The target is a helix-turn-helix domain-containing protein from Actinomycetes, possibly a single domain of it: MAKRFIPLTEVSEILDISSAQAYALVRSGELPAIKVGGRGQWRVETTALEDYIQRMYSQTRDFVRTQGEA

The starting binder is a nanobody, numbered sequentially along its chain: QVQLVESGGGLVQAGGSLRLSCAASGYTAFLYIHGWFRQAPGKEREGVAAMNIAINGLLYADSVKGRFTISRDKGKNTVYLQMDSLKPEDTATYYCAAVNRLRFAGRNFHWGQGTQVTVSS

Nothing here has been measured, so every structure and every effect on binding is a prediction.

How would N52Y change the interaction with the target? It is predicted to weaken it. In the parent, the design being mutated, the binder's N52 sits in CDR2, rests against the target's T60, and hydrogen bonds to both T60 and the backbone of the target's M56. The tyrosine variant cannot be placed with confidence, but a bulky ring is probably a poor substitute for a short amide bonding at close range.

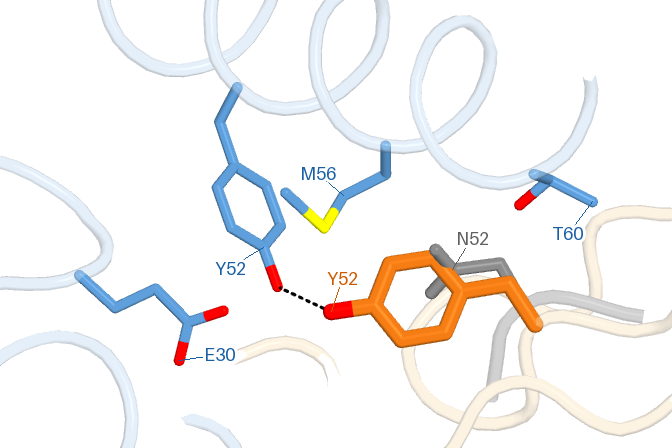
N52Y is shown with the old side chain in gray, the new one in orange, and target residues E30, Y52, M56 and T60 in blue. In every panel, a dashed line is a polar contact in that particular model; the description keeps to bonds found in a majority of the models.

Does I55S make this nanobody a better binder? No, it is predicted to be a worse one. The binder's I55, also in CDR2, nestles among the target's L15, Y52, I53, M56 and Y57, a largely hydrophobic patch. The serine's position is uncertain, though a small polar side chain would be expected to leave much of that patch uncovered.

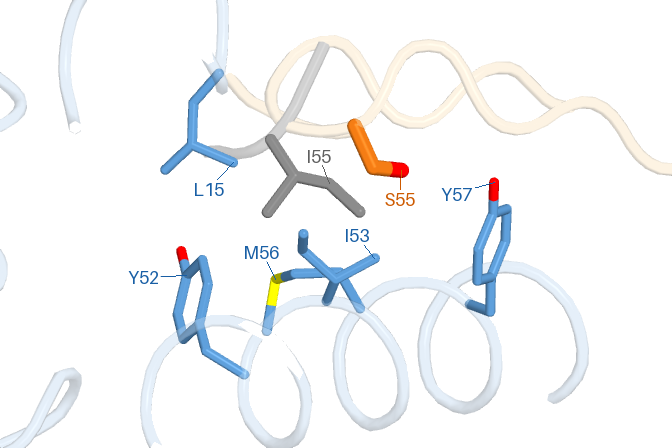
I55S is shown with target residues L15, Y52, I53, M56 and Y57.

Is L58I beneficial, detrimental or neutral? It is neutral in the prediction. The binder's L58, in CDR2, only grazes the target's Y57, and there is no reliable picture of the isoleucine. Exchanging similar hydrophobic side chains at the rim plausibly changes little, and the parent keeps its leucine.

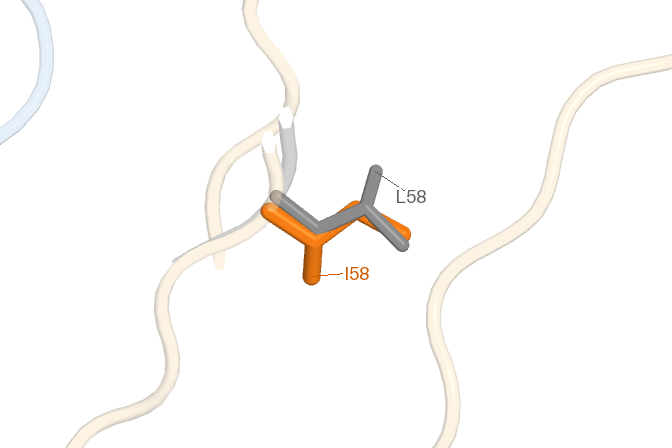
L58I is shown with no target residue close enough to be drawn.

What does G35Q do to the interaction? It is predicted to loosen it. The binder's G35, in CDR1, just brushes the target's F63, whose ring is surrounded by the binder's I33, F37, A50, A97, V99 and F109. The variant's pose is unresolved, but glycine has no side chain, and a glutamine may take up room that this pocket needs.

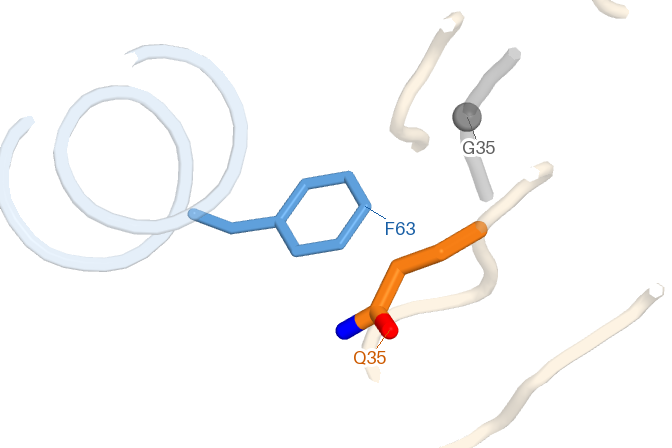
G35Q is shown with target residue F63.

Does binding rise after N52K? No, predicted binding falls. Lysine can donate hydrogen bonds, but it is longer than asparagine and carries a charge. No dependable pose emerges, so we can only infer that it fails to reproduce the parent's close fit to the target's M56 and T60.

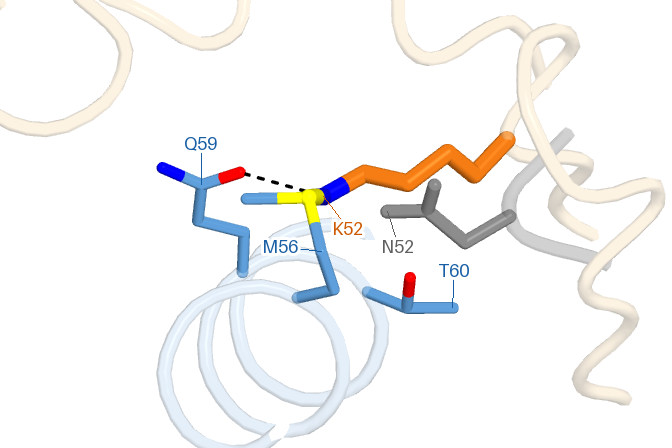
N52K is shown with target residues M56, Q59 and T60.

Does I53K leave binding better or worse than in the parent? Neither, as the two are computed to be about equal. The binder's I53, in CDR2, makes only glancing contact with the target's I17 and Q21. Where the lysine settles is unclear, but tolerance of so different a side chain suggests that this position contributes little. The mutation is not kept.

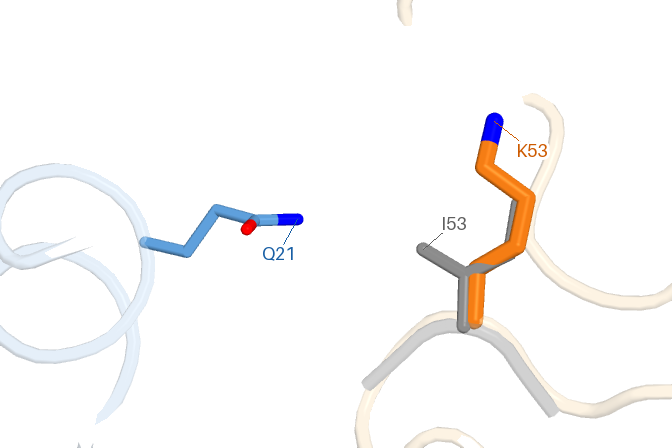
I53K is shown with target residue Q21.

How would N52R change the interaction? It is expected to weaken it. Arginine is rich in hydrogen-bond donors, but they lie at the end of a long side chain, whereas asparagine reaches the target's T60 and M56 from close by. This variant also lacks a trustworthy pose, though the result suggests that donors alone are not enough here.

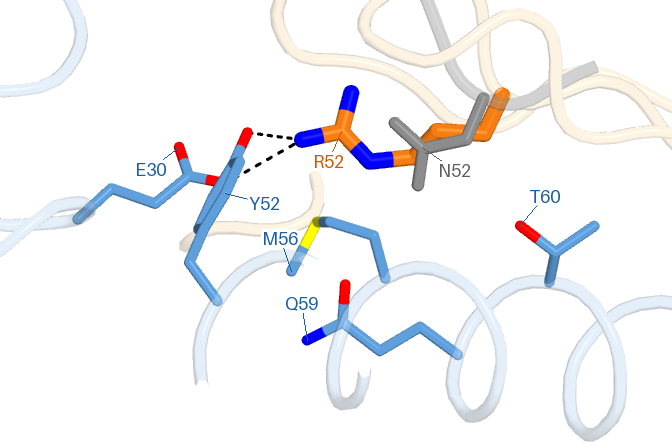
N52R is shown with target residues E30, Y52, M56, Q59 and T60.

Does L31D make for a better binder? Yes, a far better one by prediction, and it becomes the parent. Neither leucine nor aspartate at this CDR1 position keeps a steady contact with the target. The neighboring binder residue F30, however, now lies against the target's I17, Q21 and L25. Meanwhile, hydrogen bonds disappear from the binder's Y32 to the target's Q59, from its E44 to the target's Q67, and from its N52 to the target's M56 backbone.

One reading is that aspartate, being more comfortable in water than leucine, lets the loop settle with F30 facing the target. The effect appears to be indirect, and the contacts do not establish its cause.

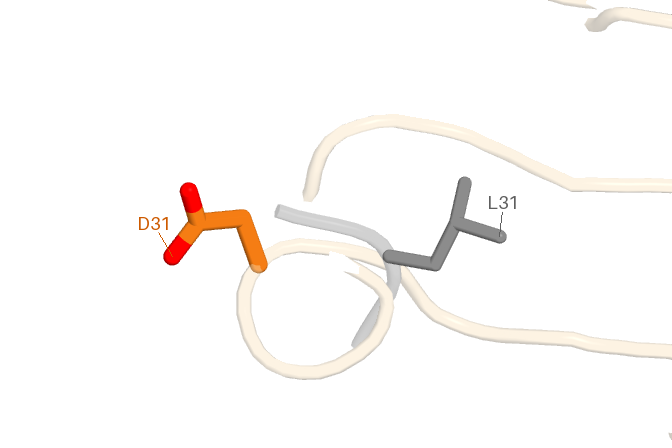
L31D is shown with no target residue close enough to be drawn.

Is G57L beneficial, detrimental or neutral? It is predicted to be beneficial, and it joins L31D in the parent. The binder's G57, in CDR2, hardly reaches the target's Y57, whereas leucine packs against both Y57 and T60. Elsewhere, the binder's R101 gains contact with the target's M56, while its F30 lets go of the target's I17 and its I55 of the target's I53. The gain likely comes from laying a hydrophobic side chain over helix surface that glycine left open.

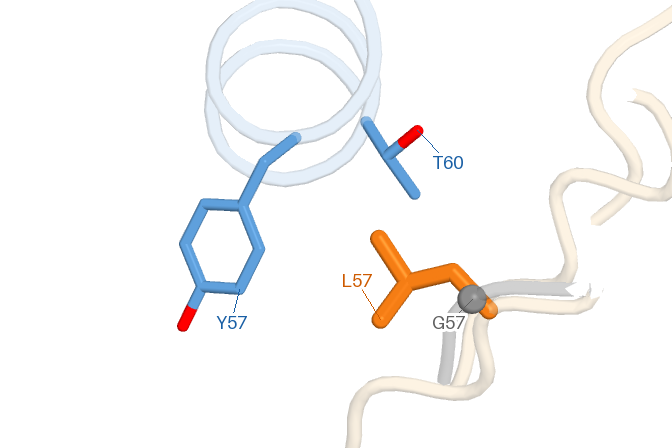
G57L is shown with target residues Y57 and T60.

What does A105G do to the interaction? Nothing notable, and the modelled binding holds. This CDR3 position has no lasting contact with the target as either alanine or glycine. The binder's N56 gains a hydrogen bond to the backbone of the target's D16, and its R101 loses contact with the target's M56. These shifts bring no net benefit, so alanine stays.

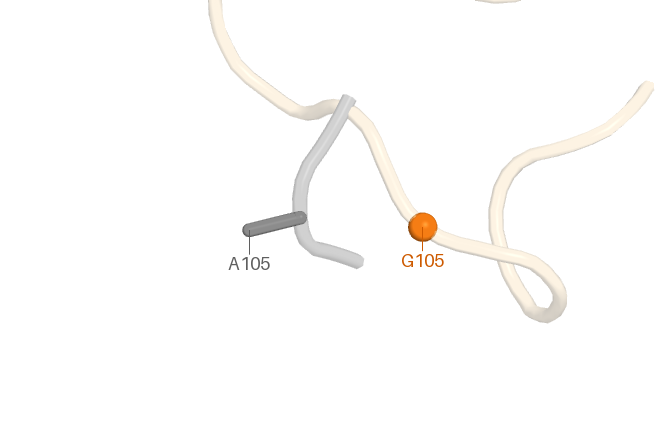
A105G is shown with no target residue close enough to be drawn.

Does binding rise after I53T? No, it is predicted to stay flat. Threonine skims the target's I17 just as isoleucine does. The binder's F30 regains the target's I17 and its N52 now leans on the target's M56, but the round ends level and the parent is unchanged. Together with the lysine result, this suggests that binder position 53 does not need to be hydrophobic.

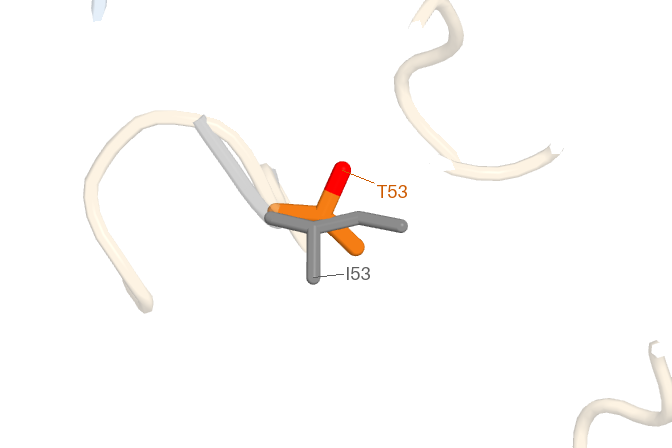
I53T is shown with no target residue close enough to be drawn.

Does G35S leave binding better or worse than in the parent? Worse, according to the prediction. Serine presses on the target's F63, which glycine only brushed, but the binder's A50 loses its own contact with that ring. The binder's I55 regains the target's I53, without rescuing the result. Even a small side chain at position 35 seems to disturb how F63 is seated.

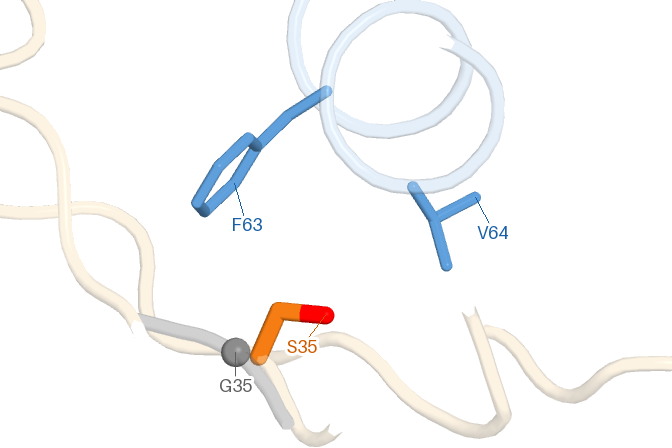
G35S is shown with target residues F63 and V64.

How would A50I change the interaction? It is predicted to weaken it greatly. The binder's A50, in CDR2, touches the target's F63 and V64, and isoleucine keeps those contacts while adding the target's T60. The contacts alone do not explain the loss. A plausible inference is that the branched side chain overfills a space that suits a methyl group, so touching more of the target need not mean fitting it better.

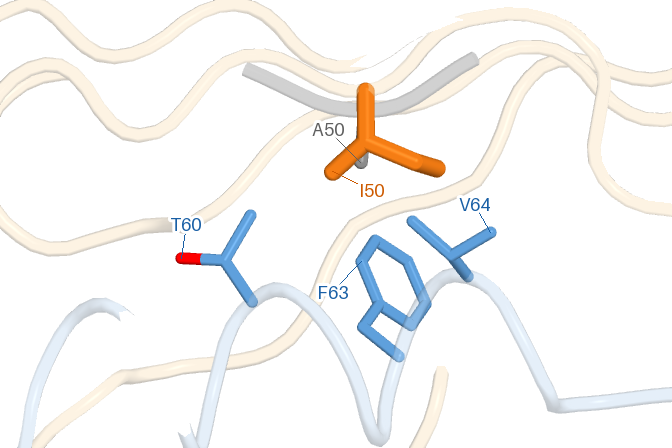
A50I is shown with target residues T60, F63 and V64.

Does R107S make this a better binder? No, it is expected to be no different. The binder's R107, in CDR3, has only marginal contact with the target's D62 and T66, and serine has no steady contact at all. An arginine near an aspartate might look valuable, but this charge pairing appears to add little. The parent retains R107.

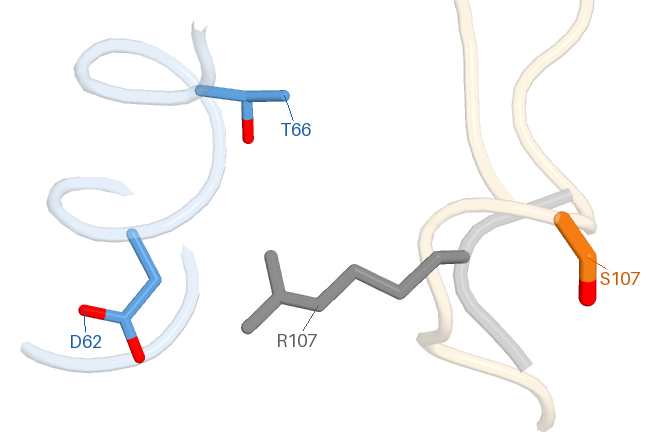
R107S is shown with target residues D62 and T66.

Is G35K beneficial, detrimental or neutral? It is strongly detrimental in the prediction. Unlike glycine, lysine packs against the target's F63 and hydrogen bonds to its backbone. Yet the binder's F37, A50 and A97 all lose their hold on that residue. The long, charged side chain seems to push F63 out of its hydrophobic pocket, a cost that the new hydrogen bond does not repay.

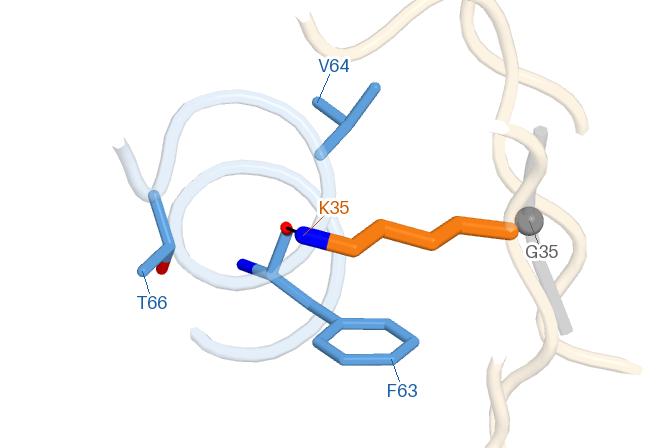
G35K is shown with target residues F63, V64 and T66.

What does L59P do to the interaction? It loosens the predicted binding. The binder's L59, in CDR2, lies against the target's T60 and R61, while proline reaches only T60. The binder's N56 gains hydrogen bonds to the backbone of the target's L15 and D16, but these do not compensate. Proline's shorter reach may be responsible, as may the constraint it places on the binder's backbone.

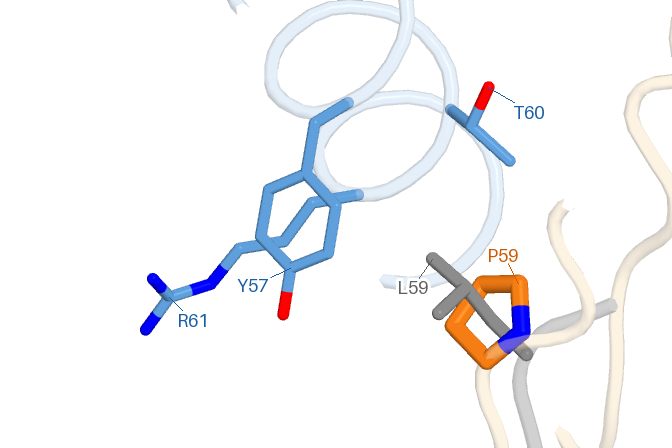
L59P is shown with target residues Y57, T60 and R61.

Does binding rise after N52W? No, it is predicted to fall sharply. In the current parent, the binder's N52 still rests on the target's T60 and hydrogen bonds to it. The tryptophan variant cannot be positioned reliably. Like tyrosine, lysine and arginine, it is larger than asparagine, which points to a tight site suited to a compact polar group.

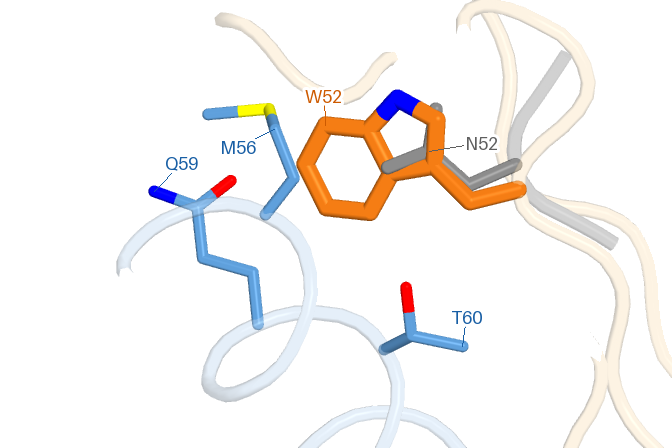
N52W is shown with target residues M56, Q59 and T60.

The best design overall is L31D/G57L, which is predicted to bind far better than the start, with moderate confidence in its modelled interface: QVQLVESGGGLVQAGGSLRLSCAASGYTAFDYIHGWFRQAPGKEREGVAAMNIAINLLLYADSVKGRFTISRDKGKNTVYLQMDSLKPEDTATYYCAAVNRLRFAGRNFHWGQGTQVTVSS

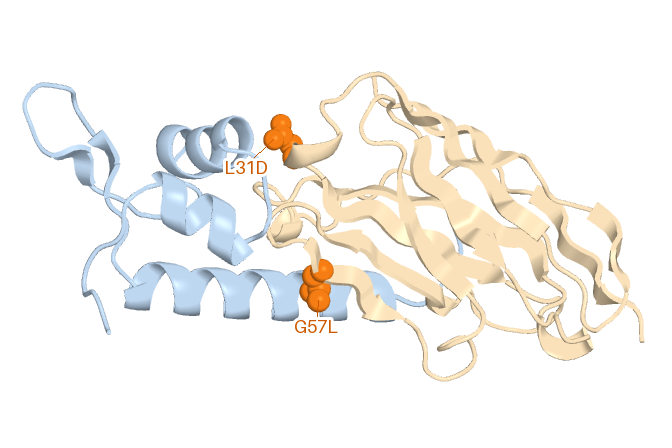
The whole final complex is shown with the target in pale blue, the binder in pale orange, and the side chains that differ from the start as orange spheres.

For this target, the predictions favor a binder that encloses the target's F63 in a hydrophobic pocket and leaves the ring enough room. The binder's I33, F37, A50, A97, V99, F104 and F109 line that pocket. Glycine is preferred at binder position 35 and alanine at 50, since every larger replacement tried there lowers predicted binding.

Along the same target helix, the predictions favor a compact asparagine at binder position 52 to hydrogen bond with the target's T60, with hydrophobic side chains around it. The binder's I55 covers the target's L15, Y52 and M56, its L57 covers Y57 and T60, and its L59 covers T60 and R61. In CDR1, aspartate is favored over leucine at position 31, perhaps because it helps the binder's F30 meet the target's Q21 and L25. The binder's N56 also hydrogen bonds to the target's D16, and its R101 forms a salt bridge with the target's E30, though no round tests either residue.

Binder positions 53, 58, 105 and 107 tolerate the mutations tried but gain nothing from them. The changes the predictions argue against are added bulk beside the target's F63, a long or aromatic side chain at binder position 52, a small polar one at 55, and proline at 59.